Client: The target is a DUF4406 domain-containing protein from Bacteroidia.

Target sequence: MIIYLSGITPDTDLKEIDRLKSHIMELGYTIFNPEDKSFNQLSWAENLQNRLGFLSSSNAIYMLPNWRDSIMARIELTAAMSDKIPACFSLEDINKLITTLDG

Starting minibinder: SEEEEEEIEEYKEEAERFGMLIVKFMKLLEKSSGSKSKKLSKLVSKHMKKIDEIIEYFEEGEFSEYIDDFKDIVEEAFEELLEVQ

Modelled complex:
């Protein structure tokens, strides 16, 4: 199960991301952070296309708290809803999603 | 400032609207073939290029000078998507 991380902004607390990654990995799942790639070397449009491609292969999207401040995150959430990819806004939502998929 | 915050929010709303159109273009492209596929690919590339040219100014904080241009690009993309559907 691949969980797409969305909503990284300059205000994002990297320790919270590390804690989120650890929780997801303890459940045996993979977190994908699009900011970990060399996306900074691409144009905005190229980044959008790549992000949408990786999102389309993901099983869920996780929206970080400041996602409304990120244009890419707003687009990614809209794309996820169009593809019926579940959206999570908290660790509680992740736990509920996993319970639903397993149960 | 309050005016700057309103302009930033307006930009984000337009970018979201544009993203919705791009998602629709990409879905049509995935299901298309032949000449329709080439037409859709050109439309996606055309509008992406226009947005790339404007994004640099938004990243530099020049929202009020370019928000209308951005809105025009989004409206044109919407009109062209309607023509293809």
């Amino acid at each position: 199960m691949i969980i797409y991380l969305s909503g990284i902004t300059p205000d994002t607390d990297l320790k919270e991301i590390d804690r989120l990654k650890s929780h997801i990995m303890e459940l045996g799942y993979t977190i994908f952070n699009p900011e970990d790639k060399s996306f900074n070397q691409l144009s905005w449009a190229e980044n959008l296309q790549n992000r949408l491609g990786f999102l389309s292969s993901s099983n869920a999207i996780y929206m970080l708290p400041n996602w409304r401040d990120s244009i890419m995150a707003r687009i990614e959430l809209t794309a996820a809803m169009s593809d019926k990819i579940p959206a999570c806004f908290s660790l509680e939502d992740i736990n509920k999603l996993i319970t639903t998929l397993d149960g | 400032s309050e005016e700057e915050e309103e302009e930033i929010e307006e930009y984000k709303e337009e970018a979201e609207r544009f993203g919705m159109l791009i998602v629709k273009f990409m879905k049509l492209l995935e299901k298309s073939s032949g000449s329709k596929s080439k037409k859709l690919s050109k439309l996606v590339s055309k509008h992406m290029k226009k947005i790339d040219e404007i994004i640099e100014y938004f990243e530099e904080g020049e929202f009020s000078e370019y928000i209308d241009d951005f809105k025009d690009i989004v409206e044109e993309a919407f009109e062209e998507l309607l023509e293809v559907q």

Consultant: Every structure and outcome here is computed, and none rests on a binding measurement.

Client: What does Asp52Asn do, in the binder's second helix?

Consultant: Asp52 has no known partners, since the starting design has no reliable placement on the target. The mutation ranks lower. It removes a negative charge, but the placement stays uncertain, so no contact explains the drop.

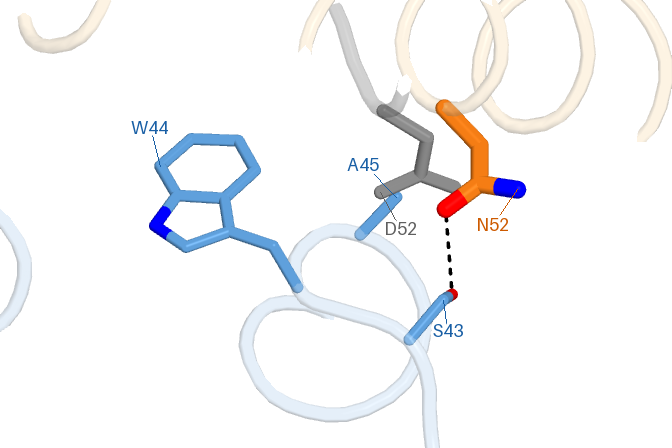
Asp52Asn near target Ser43, Trp44 and Ala45, with the old side chain gray, the new one orange and target residues blue. Dashes in these pictures mark polar contacts in a single prediction; some don't hold up in repeat predictions, and the text doesn't count them.

Client: And Gly19Ala, in the first helix?

Consultant: Gly19 likewise has no dependable contacts. Alanine is inferior by the score. It usually suits a helix better than glycine, but the binder remains unplaced and the cause is unclear.

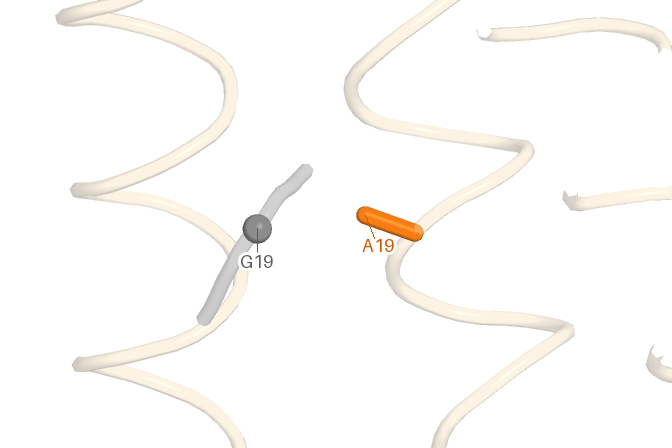
Gly19Ala, with the old binder laid onto the new pose and no target residue close enough to draw.

Client: What about Lys12Met, in the same helix?

Consultant: No partner can be assigned to Lys12 yet. The ranking is essentially unchanged. Methionine does settle against the target's Asp69, Ile71 and Arg74, but this brings no clear advantage, and lysine stays.

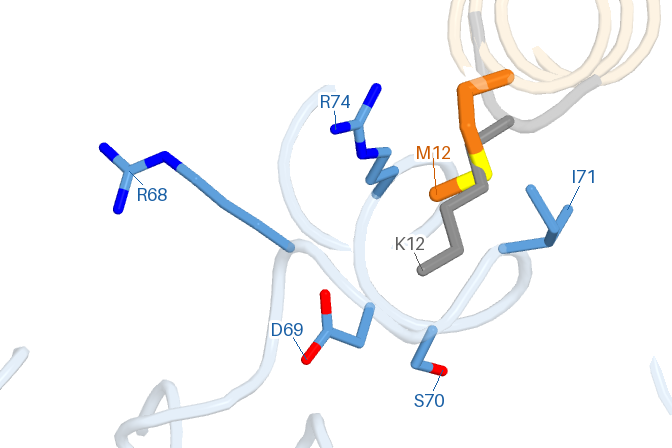
Lys12Met beside target Asp69, Ile71 and Arg74.

Client: How does Ile55Glu fare, in the second helix?

Consultant: What Ile55 touches is unresolved. Glutamate is predicted to destabilize the complex. The binder still has no definite position, so it is only a guess that a charge is unwelcome at this nonpolar spot.

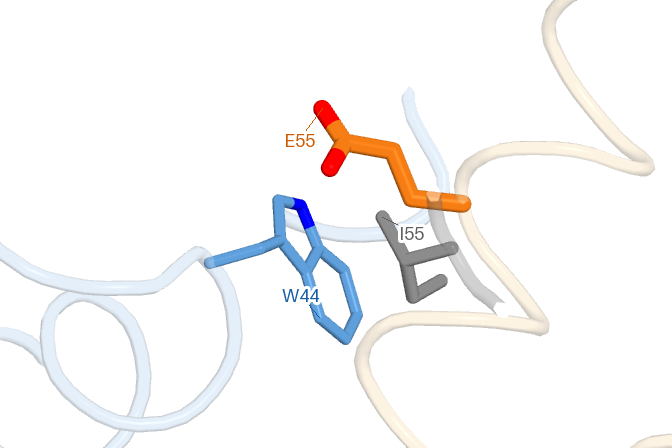
Ile55Glu near target Trp44.

Client: What happens with Glu16Asp, in the first helix?

Consultant: Glu16 has no established contacts at this point. The design ranks about level. Shortening the acid by one carbon leaves the docking as uncertain as before, and the mutation is set aside.

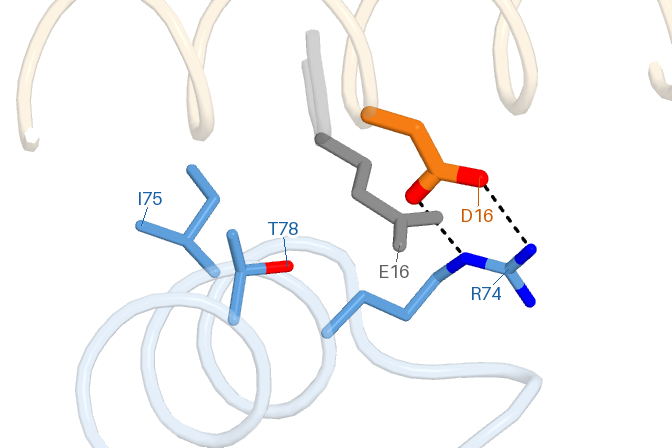
Glu16Asp near target Arg74, Ile75 and Thr78.

Client: And Asp52Trp?

Consultant: The partners of Asp52 are still unknown. Tryptophan ranks lower, again without a trustworthy pose. Both a similarly sized amide and a bulky ring now fall short of aspartate, which hints that its charge is useful.

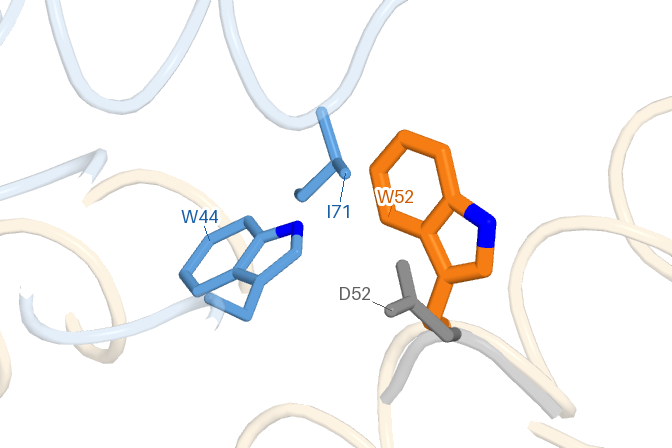
Asp52Trp near target Trp44 and Ile71, with the old binder laid onto the new pose.

Client: What does Ile55Met do?

Consultant: Ile55 again starts with no assignable contacts. The modelled interface improves greatly, and this becomes the working design. The binder now docks convincingly, with Met55 against the target's Trp44 and Ile71. A long, flexible, nonpolar side chain can probably reach both in a way that branched isoleucine and charged glutamate cannot.

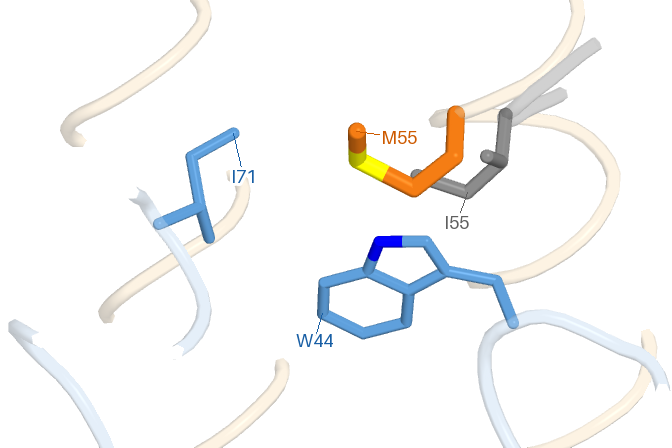
Ile55Met with target Trp44 and Ile71.

Client: What about Glu16Lys on that background?

Consultant: Glu16 now lies against the target's Arg74 and forms a salt bridge with it. Lysine is predicted to diminish binding sharply. The defined pose disappears, probably because an attraction to the arginine turns into a repulsion.

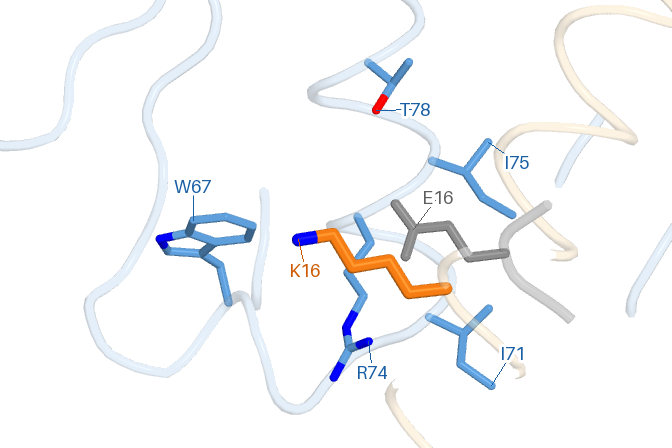
Glu16Lys near target Arg74, Ile75 and Thr78, with the variant laid onto the earlier design's pose.

Client: And Glu16Thr?

Consultant: It replaces the same glutamate, paired with target Arg74. Threonine is superior by the score and joins Met55 in the working design. The salt bridge goes, but Thr16 touches both Arg74 and Ile75 on the target. Elsewhere, binder Lys12 gains contact with target Arg74, binder Met20 with target Ala79, and binder Phe58 with target Ile71. A compact, neutral residue with a methyl group may let the helices seat more closely, which seems to outweigh the lost charge pair.

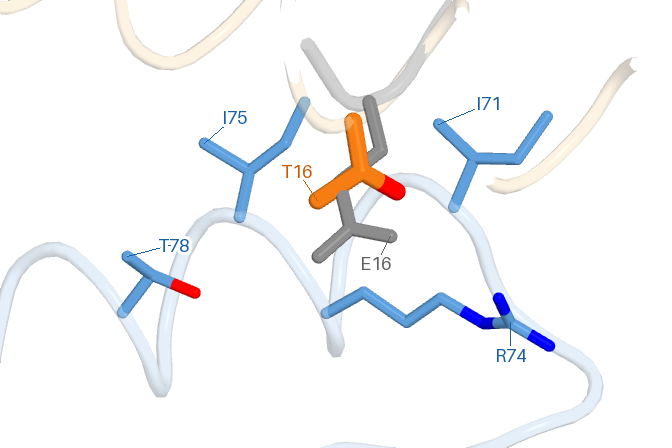
Glu16Thr with target Ile71, Arg74, Ile75 and Thr78.

Client: How does Ile51Leu fare, in the second helix?

Consultant: Ile51 rests on the target's Trp44. The modelled interface is about as good after the swap, so isoleucine stays. Leucine keeps that contact and adds target Ala45. Either nonpolar shape apparently covers the ring well enough.

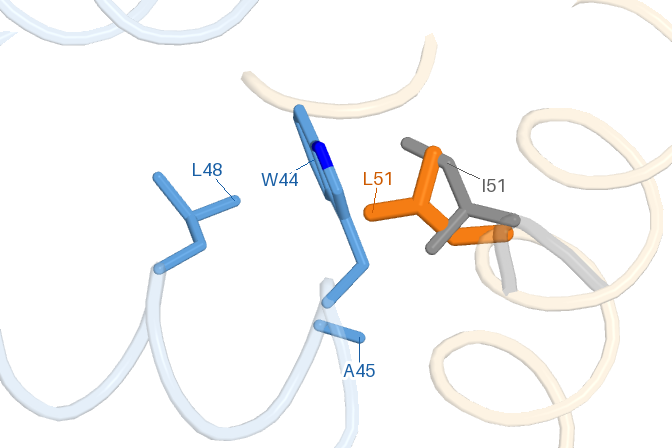
Ile51Leu with target Trp44, Ala45 and Leu48.

Client: And Ile51Lys?

Consultant: This step also starts from isoleucine against target Trp44. The modelled interface deteriorates badly, and the binder no longer finds a reliable position. Since leucine is tolerated, the likely problem is the cost of burying a charge in a hydrophobic contact.

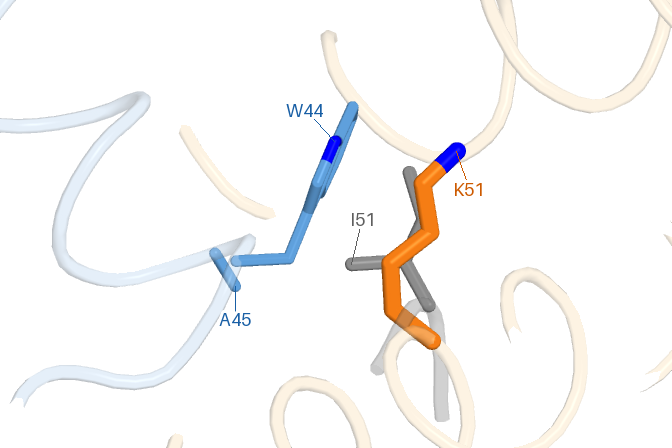
Ile51Lys near target Trp44 and Ala45.

Client: What does Met55Val do?

Consultant: Met55 spans the target's Trp44 and Ile71. Valine ranks far lower. It touches only Trp44, and binder Phe58 loses its hold on target Ile71 too. Valine is short and, like the original isoleucine, branches near the backbone, which suggests that this position needs reach as well as hydrophobicity.

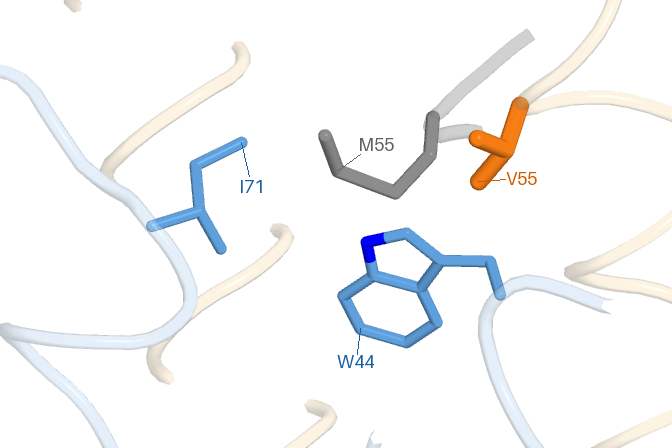
Met55Val with target Trp44 and Ile71.

Client: What about Lys12Arg?

Consultant: Lys12 hydrogen-bonds to the backbone of target Asp69 and lies against that residue, Ile71 and Arg74, close to the arginine's like charge. Predicted binding barely moves, and lysine is retained. The new arginine reproduces all of this, including the unfavorable pairing of charges. Methionine was also neutral in the starting design, so a long side chain may matter more than its tip.

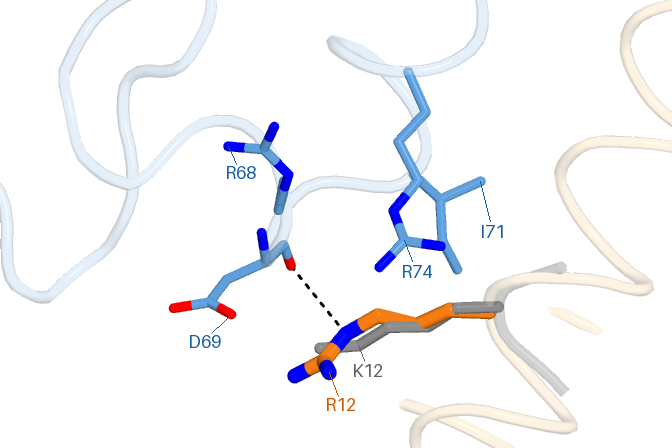
Lys12Arg with target Asp69, Ile71 and Arg74.

Client: What happens with Glu9Ile, in the first helix?

Consultant: Glu9 forms a salt bridge with the target's Arg74. The mutation is predicted to destabilize the complex severely. Isoleucine makes no lasting contact, and the interface rearranges. Binder Lys12 loses its hydrogen bond to target Asp69, while binder Met20 and Met48 leave target Ala79 and Glu46, respectively. Binder Tyr11, Phe18 and Ile22 instead meet target Ile71, Trp44 and Leu48, in that order. The salt bridge probably helps hold the binder in register, and the new contacts do not compensate.

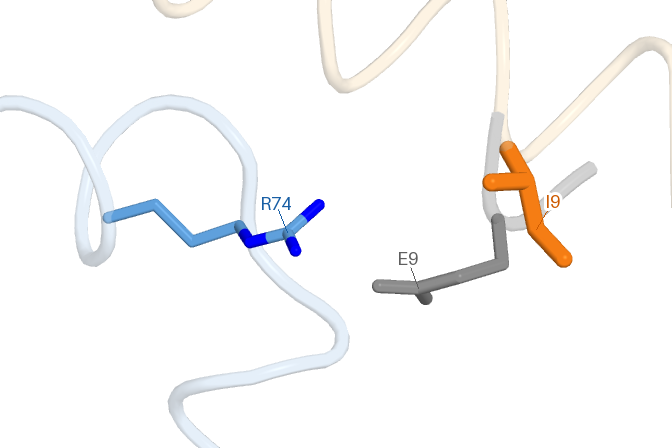
Glu9Ile near target Arg74.

Client: And Glu9Arg?

Consultant: Here the same partner of target Arg74 has its charge reversed. The result is far inferior by the score, with no dependable pose. Two arginines would be expected to repel, and with the isoleucine result this points to a need for an acid at position 9.

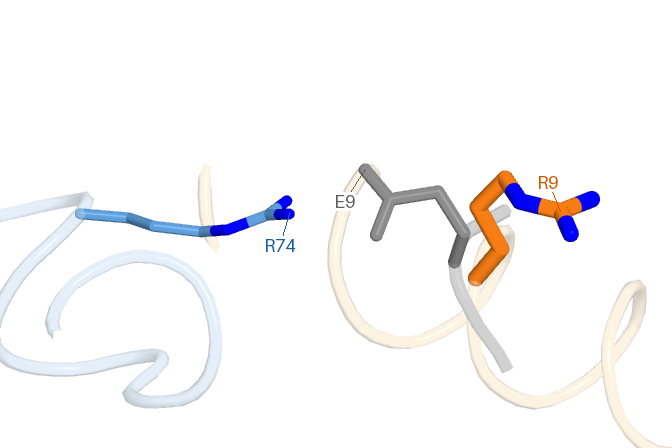
Glu9Arg near target Arg74.

Client: How does Glu59Asp fare, in the second helix?

Consultant: Glu59 only grazes the target's Trp44. The ranking holds roughly steady, and glutamate stays. The shorter aspartate has no consistent target contact, so this position probably contributes little.

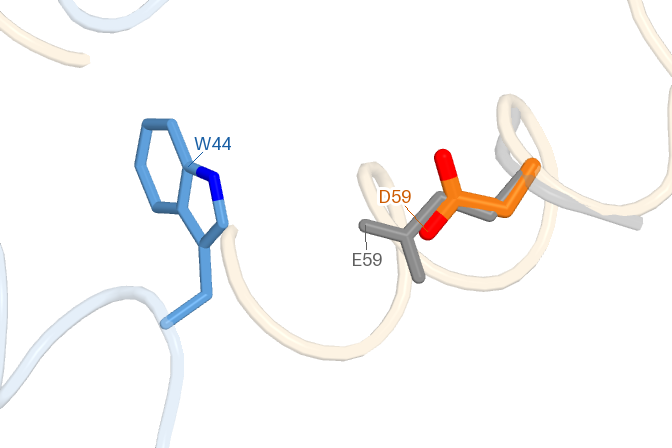
Glu59Asp near target Trp44.

Client: What does Met48Glu do, in the same helix?

Consultant: Met48 sits against the target's Ala45 and Glu46. Glutamate is predicted to diminish binding greatly, and the docking becomes uncertain. It likely gives up nonpolar packing while bringing a negative charge next to that of target Glu46.

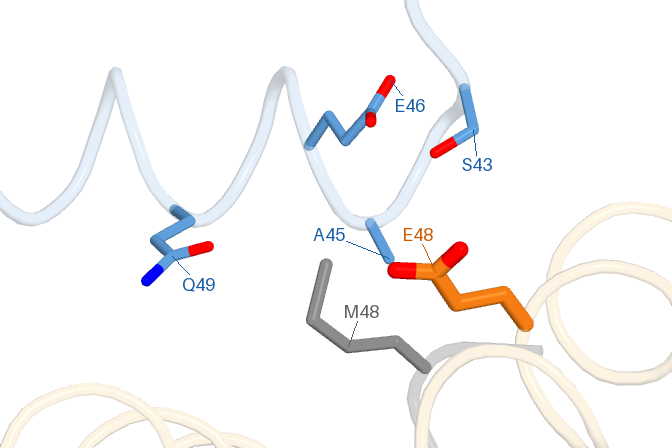
Met48Glu near target Ser43, Ala45, Glu46 and Gln49.

Client: Which design is best overall?

Consultant: The one carrying Glu16Thr/Ile55Met. It ranks far higher than the start and has a confidently predicted interface.

Final sequence: SEEEEEEIEEYKEEATRFGMLIVKFMKLLEKSSGSKSKKLSKLVSKHMKKIDEIMEYFEEGEFSEYIDDFKDIVEEAFEELLEVQ

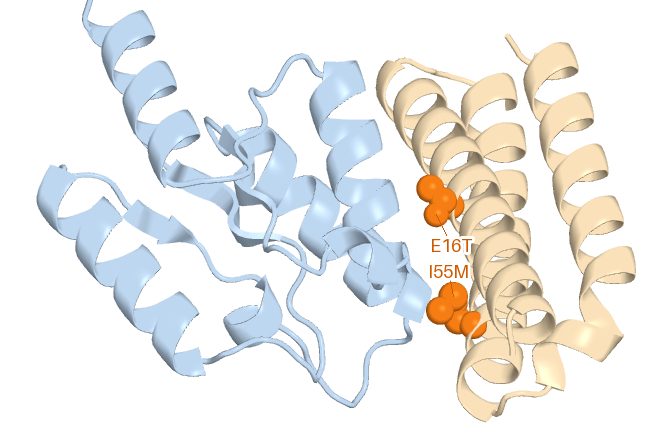
The whole final complex, with the target pale blue, the binder pale orange and the side chains that differ from the start as orange spheres.

Client: So what does this target want from a binder?

Consultant: The predictions favor nonpolar cover for the target's Trp44 and Ile71. On the binder, that means a long, flexible methionine at 55 touching both, isoleucine or leucine at 51 on the tryptophan, and Ala15 and Phe58 on the isoleucine. Binder Met48 extends the packing to target Ala45 and Glu46. Binder Asp52 hydrogen-bonds to target Ser43 and the backbone of Trp44 and Ala45, which may be why it is worth keeping.

Around the target's Arg74, the predictions favor an acid at binder position 9, a small neutral threonine at 16 that also reaches target Ile75, and a long side chain at 12. Binder Met20 on target Thr78 and Ala79, Met26 on target Gln49, and the salt bridge from Lys27 to target Asp83 complete the interface, though these positions, like 15 and 58, remain untested.

On the binder, the predictions argue against a positive charge at 9, 16 or 51, removing the acid at 9 or 52, glutamate at 48 or 55, and short or branched side chains at 55.